# A minibinder against a Paenibacillus SitI3 family protein

Strand edges call for backbone hydrogen bonds, hydrophobic surfaces for close-fitting nonpolar side chains, and charged rims for polar partners. This site on a SitI3 family protein from Paenibacillus posed all three problems together.

Target sequence: MRIDETIGQLGFSIALIDTSDNPFGYESKFLSSDFKYNQSLNFRLDNDWDSIEGTKNILMVVFDIIDSTDSNFLFLHNDNECFYRVGGFLKINNEEGFWNRAEYRTFIETRDYQEMQ

Starting binder: MSKLLRALLRFFRTANDDDRRPAREALIRALQQGLNDPEYAERFARRRRRRRRRSDDDFENEFEFDLDFN

Co-folded model of the target and the binder:
Amino acid sequence: MRIDETIGQLGFSIALIDTSDNPFGYESKFLSSDFKYNQSLNFRLDNDWDSIEGTKNILMVVFDIIDSTDSNFLFLHNDNECFYRVGGFLKINNEEGFWNRAEYRTFIETRDYQEMQ
Amino acid sequence: MSKLLRALLRFFRTANDDDRRPAREALIRALQQGLNDPEYAERFARRRRRRRRRSDDDFENEFEFDLDFN
């Protein structure tokens, strides 16, 4: 479900999806096996907002969530695997240049991470 | 599920920004309802079955983000 009031305040719509019945994981380019998950939080930018500001707000929500749990996760921008945590280790993928933008990179600069080439 | 919902609720309860209060309450209500929305779940499953192939008719892929976790 989307929230129109979220669009007006944050520049994106959000939906929480229970994927517990999905027998398949995500086929990652970087992980040695499929990434298994039981929930997905989907964000969709509003076309009328500045996409950079909307993405910053998405990242603000995402980092608050991942800092509040120990869950493994995979964060996707479309088909780009932007970053993930498996076994407590944060890994960043910049193959498509997502993290080149300073407004996004500030979210990871203070953290312990490894960068994939 | 309850870990994710608790994190979102904590985020929005601790934000001391009055301009975001209506969005916070609406987001909490929508997250509580979203688990039972079969249209979203079906759309999500269709998109993941198409996998990483580019679709000529799907210009909206640049605007979507997913946080998958367990």

The 70-residue binder began with three helices against the target and a C-terminal strand paired between target segments around L41 and L76. All structures and changes in binding described here were predicted by computer, and none were measured. A script chose the mutations, making each mutant from the parent, the best design up to that point.

## The strand and helix 3

In F11H/R51Y/E64F, the original F11 lay against target M60, V61 and D64, R51 grazed target D79, and E64 formed a salt bridge with target R44. The mutant scored above the starting design and became the parent. H11 kept only target D64, Y51 had no lasting contact, and F64 rested on target N42 and L76. The strand had slid by two residues, so that F63 and F65 took over the hydrophobic sites of F65 and L67. This new register may explain the gain, though no mutation was tested alone.

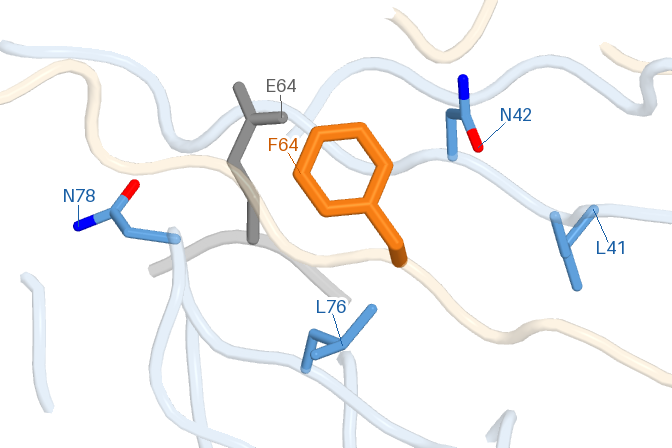
E64F beside target N42 and L76, with the old binder overlaid on the new pose; close-ups show old side chains in gray, new ones in orange and target residues in blue. Only one of the repeated predictions is pictured each time, with dashes for its possible hydrogen bonds; a bond that most other predictions lack is treated as absent in the text.

F63M/D66T altered a ring seated among target F43, L45, I58 and F75, and an aspartate hydrogen-bonded to target S40. It came out behind in the prediction. No reliable pose emerged, but methionine may have filled the pocket less well, or threonine may have served target S40 poorly.

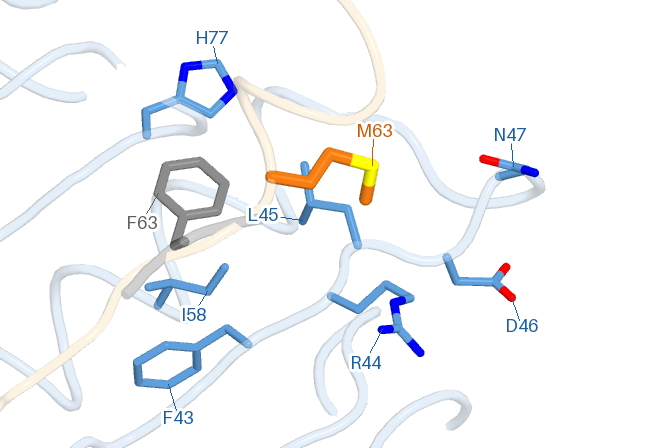
F63M overlaid on the parent's pose, near target F43, L45 and I58.

F44E put an acid in place of a helix 3 ring that touched target S13, I14, A15, N42 and R44. It was predicted to be roughly neutral and was not kept. E44 met only target I17, suggesting that the ring contributed little in this parent.

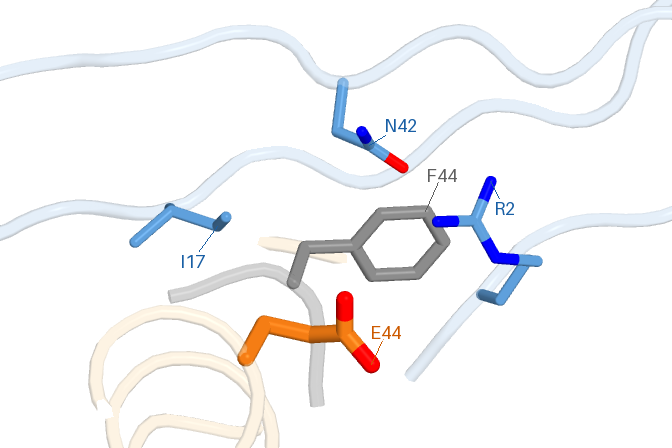
F44E near target I17 and N42.

P22E/F44Y/R46E changed the same ring, along with P22, which brushed target Q9, and R46, which had no stable partner. The mutant scored about level with the parent, which stayed. E22 leaned on target Q9 and Y44 hydrogen-bonded to target S40, while E46 remained free. L27 lost hydrophobic contacts, perhaps offsetting these additions.

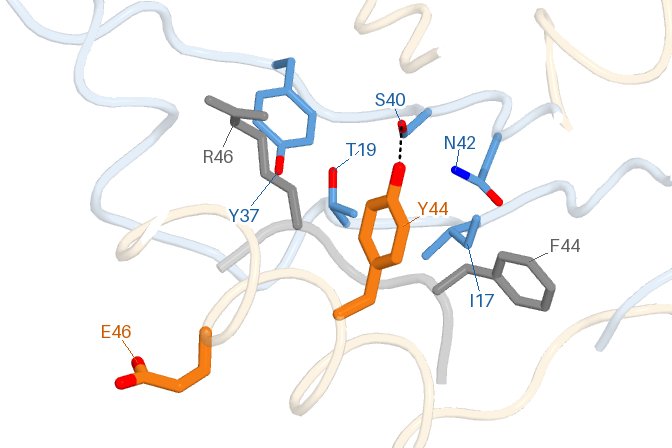
F44Y and R46E with target I17, Y37, S40 and N42.

Before P22N/A23N/N61L, P22 skimmed target Q9, A23 touched target L10, and N61 paired with the backbone of target L45. The calculation strongly disfavored this mutant. Its placement was uncertain, so the cause could only be guessed: a polar group beside target L10, for instance, or a leucine ill-suited to the strand's start.

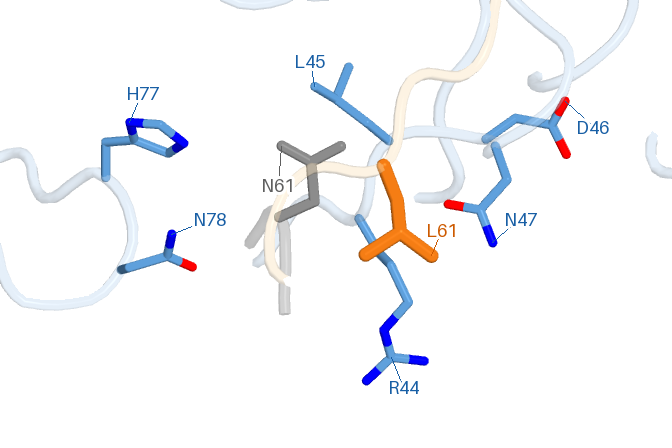
N61L overlaid on the parent's pose, near target L45, H77 and N78.

D66S/L67M shortened the side chain bonded to target S40 and replaced a leucine whose backbone paired with target N38 and Q39. It was predicted to diminish binding. The model could not place it with confidence; serine may have been too short to stand in for aspartate.

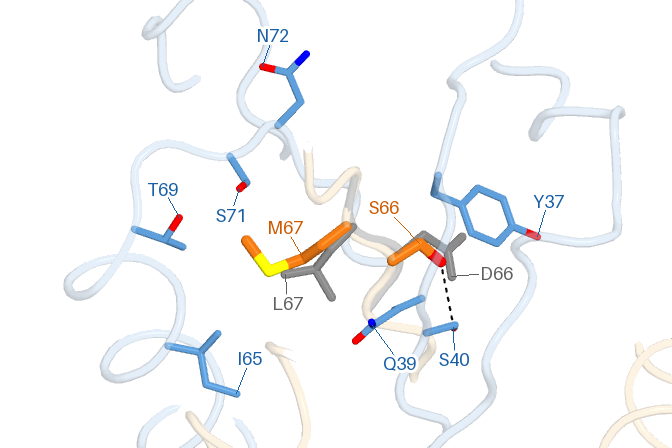
D66S and L67M near target Y37, Q39 and S40.

A45R/E62D changed an alanine at the fringe of target I17 and N42, and a glutamate salt-bridged to target R44. This mutant came out ahead in the prediction and was carried forward. R45 found no regular partner, but D62 kept the salt bridge and the backbone bonds to target N78. E60 also paired with target R44, so the shorter acid may have let charges gather more favorably there.

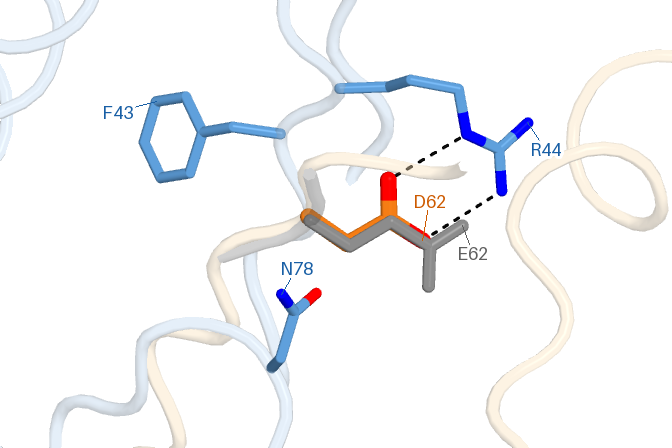
E62D with target F43, R44 and N78.

N61D/L67I acted near both ends of the strand, where N61 hydrogen-bonded to target H77 and L67 paired with target N38 and Q39. It scored below the parent. The strand slipped back to its starting register, with I67 against target L41, V62 and F73, and D61 no longer bonded to target H77. Isoleucine may have competed with F65 for that pocket.

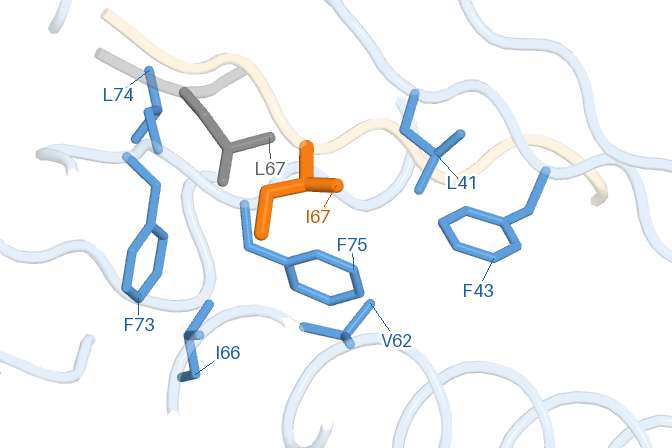
I67 of the L67I mutation among target L41, V62 and F73.

In R48I/D58S, the outgoing arginine only brushed target N22 and F24, and the aspartate had no consistent contact. The pair was predicted to be deleterious. I48 reached target I17 and S58 stayed free, but the pose moved. Helix 2 lost L27's contacts with target L10 and F12 and R29's salt bridge to target E5, which may have outweighed the new packing.

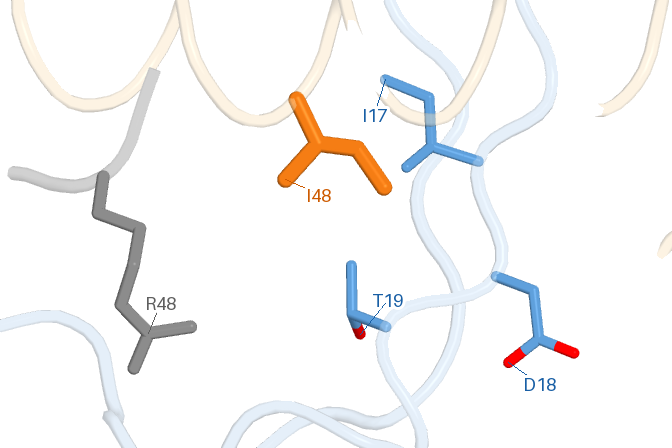
R48I near target I17, D18 and T19.

M1S/A41R replaced an unengaged N-terminal methionine and an alanine just within reach of target I17. It scored far above the parent and took its place. S1 remained unengaged, R41 lay along target I17, and H11 gained a hydrogen bond to target D64. Arginine's long stem can cover a hydrophobic residue while its charge complements an acidic neighborhood, making A41R the likelier, though unproven, contributor.

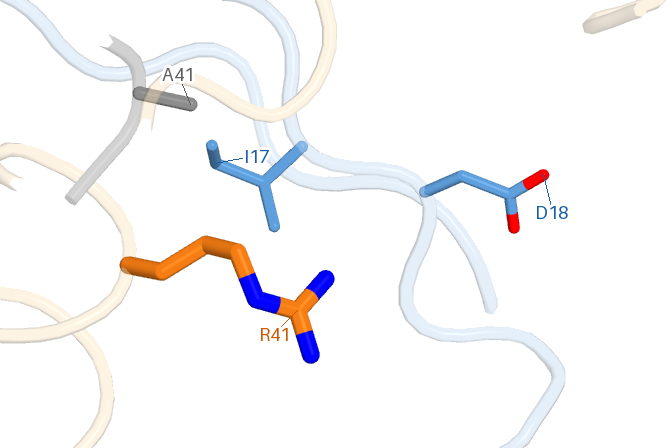
A41R beside target I17 and D18.

## The strand and adjoining loops

D66E/L67F enlarged the aspartate bonded to target S40 and the leucine paired with target N38 and Q39. The calculation disfavored it. Both kept those bonds, and F67 added contact with target L16, but D68 lost its backbone pairing with target N72. The extra bulk may have loosened the strand's end.

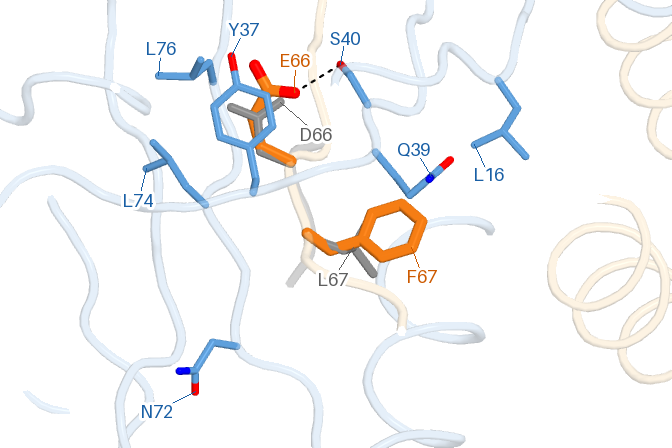
D66E and L67F with target L16, Y37, Q39 and S40.

N36L/R49M/F69N involved N36, hydrogen-bonded to the backbone of target L16 and D18, the unpartnered R49, and F69, whose backbone bonded to target N38. The mutant fell far behind in the prediction. N69 added hydrogen bonds to target Q39 and S71, and M49 stayed free, but L36 lost its hold on the target. Losing that loop anchor was a plausible cause.

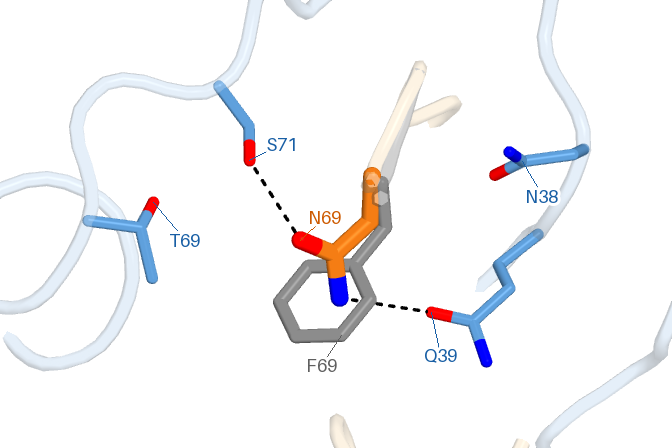
F69N with target N38, Q39 and S71.

F44E/F65Y/F69G replaced F44, by then against target T19, Y37 and S40; F65, enclosed by target L41, V62, I65, I66, F73 and F75; and F69, bonded to target N38. It was predicted to diminish binding sharply. No trustworthy pose was found. F44E had been tolerated in an earlier parent, so suspicion fell more on a hydroxyl buried at position 65 or a flexible glycine at 69.

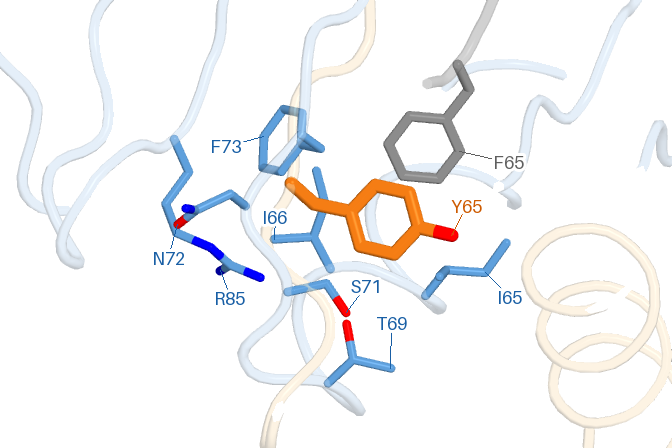
F65Y overlaid on the parent's pose, near target I65, I66 and F73.

## Helix 2 and the surrounding contacts

For L27M/F59Q/N61Q, the parent had L27 against target T6, L10, F12 and V61, F59 on target N78, and N61 bonded to target L45 and H77. The mutant scored far below it. M27 and Q61 preserved their contacts, and M27 added target I14, while Q59 left target N78 and only grazed N47. Losing the ring may have mattered, but the contacts did not explain so large a drop.

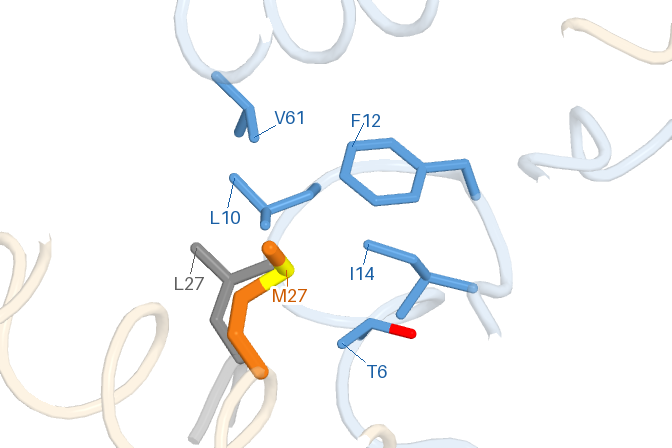
L27M among target T6, L10, F12, I14 and V61.

L27M/E60A/F65Y changed the same leucine, the E60 salt bridge to target R44, and the enclosed F65 ring. It was predicted to be strongly deleterious. The pose was unresolved, as with the previous F65Y mutant. That fit a pocket intolerant of a hydroxyl, although L27M or the missing charge could also have been responsible.

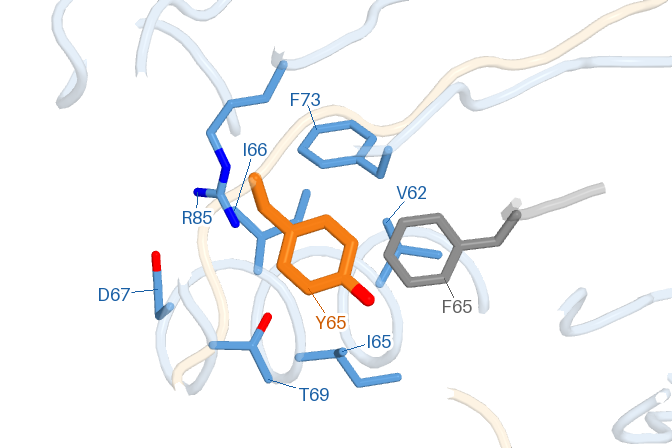
F65Y overlaid on the parent's pose, near target V62, I66 and F73.

L35Y exchanged a loop leucine resting on target L16. It was predicted to boost binding and became the parent. Y35 stayed on target L16, while R41 gained a hydrogen bond to the backbone of target D18 and R47 one to target N78; E60 lost its salt bridge. The broad ring may have seated the loop and helix 3 better.

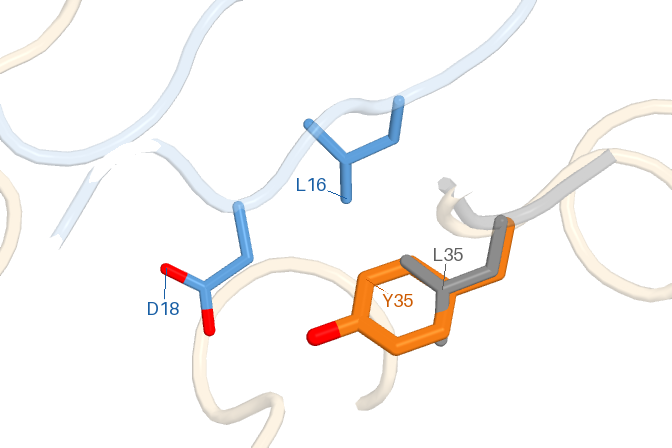
L35Y beside target L16 and D18.

L31A trimmed a helix 2 side chain that touched target I14. The mutant came out far behind in the prediction. A31 lost that contact and paired with the backbone of target L16, while N36 lost its bonds to target L16 and D18. Leucine's bulk apparently both covered target I14 and positioned the following loop.

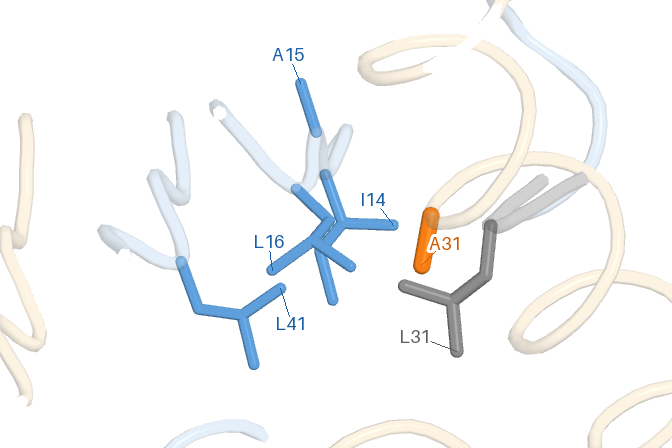
L31A near target I14, A15 and L16.

S2G/G34R/Y35F altered S2 and G34, both at the margin of target L16, and Y35, which rested on it. The calculation disfavored the mutant by a wide margin. The pose shifted: G2 had no contact, R34 merely brushed the target's N-terminus, and F35 nearly left target L16. Arginine may have crowded a turn that needed glycine, or the tyrosine hydroxyl may have mattered.

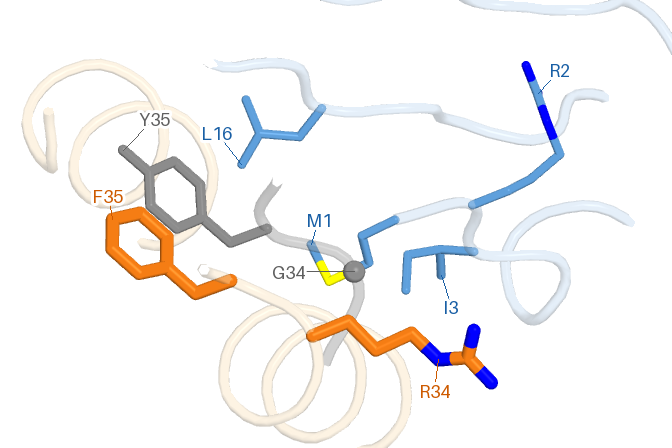
G34R and Y35F near target M1, R2, I3 and L16.

R48K/L67F replaced R48, which now lay on target Y26 and hydrogen-bonded to target Y37, and L67, still paired with target N38 and Q39. It scored far below the parent. K48 lost the bond and scarcely reached target Y26, while F67 added contacts with target L16, Q39 and F73. Lysine lacks arginine's flat, hydrogen-bonding head, a possible cause, though L67F had also appeared in an earlier disfavored mutant.

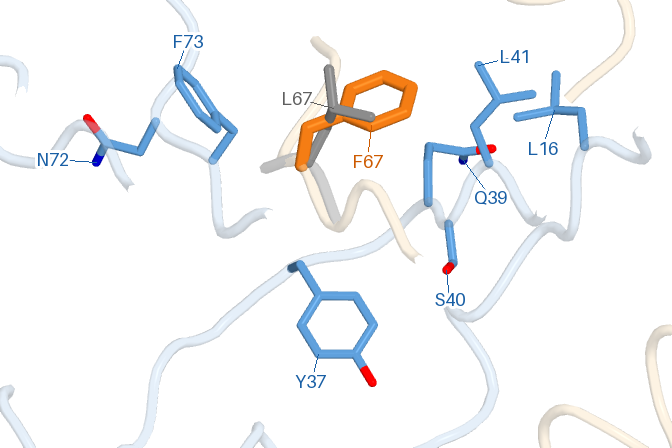
L67F with target L16, Q39 and F73.

## The whole interface

The best design was the L35Y mutant, which also carried M1S/F11H/A41R/A45R/R51Y/E62D/E64F. It scored far above the starting design, with a confidently predicted interface.

Final binder: SSKLLRALLRHFRTANDDDRRPAREALIRALQQGYNDPEYRERFRRRRRRYRRRSDDDFENDFFFDLDFN

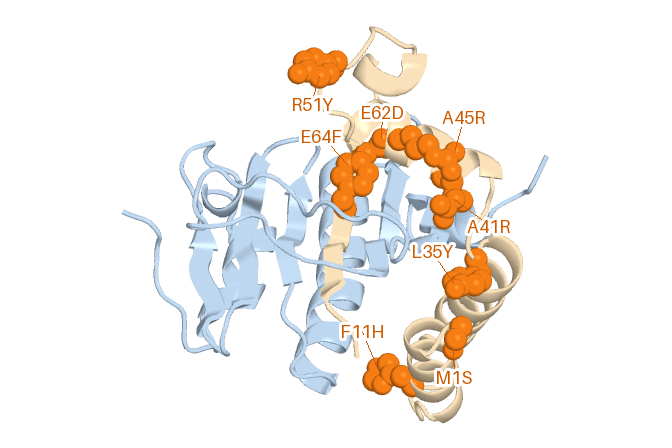
The final complex, with the target in pale blue, the binder in pale orange and side chains that differ from the start as orange spheres.

The predictions favored a paired strand in the shifted register, with binder F63 and F65 filling the hydrophobic pockets and F64 covering target L76. Polar residues flanked them: N61 for target H77, an acid at 62 for target R44, and D66 for target S40. Away from the strand, they favored leucines at 27 and 31 over target F12 and I14, tyrosine at 35 on target L16, asparagine at 36 for the nearby backbone, and arginines at 41 and 48 beside target I17 and Y26.

The clearest thing to avoid was shrinking binder L31. Mutants with tyrosine at 65, arginine at 34, or any tested replacement at 61, 66 or 67 were also disfavored, although those mutations always came with others. Added contacts did not improve the prediction when strand pairing or the loop anchor was lost.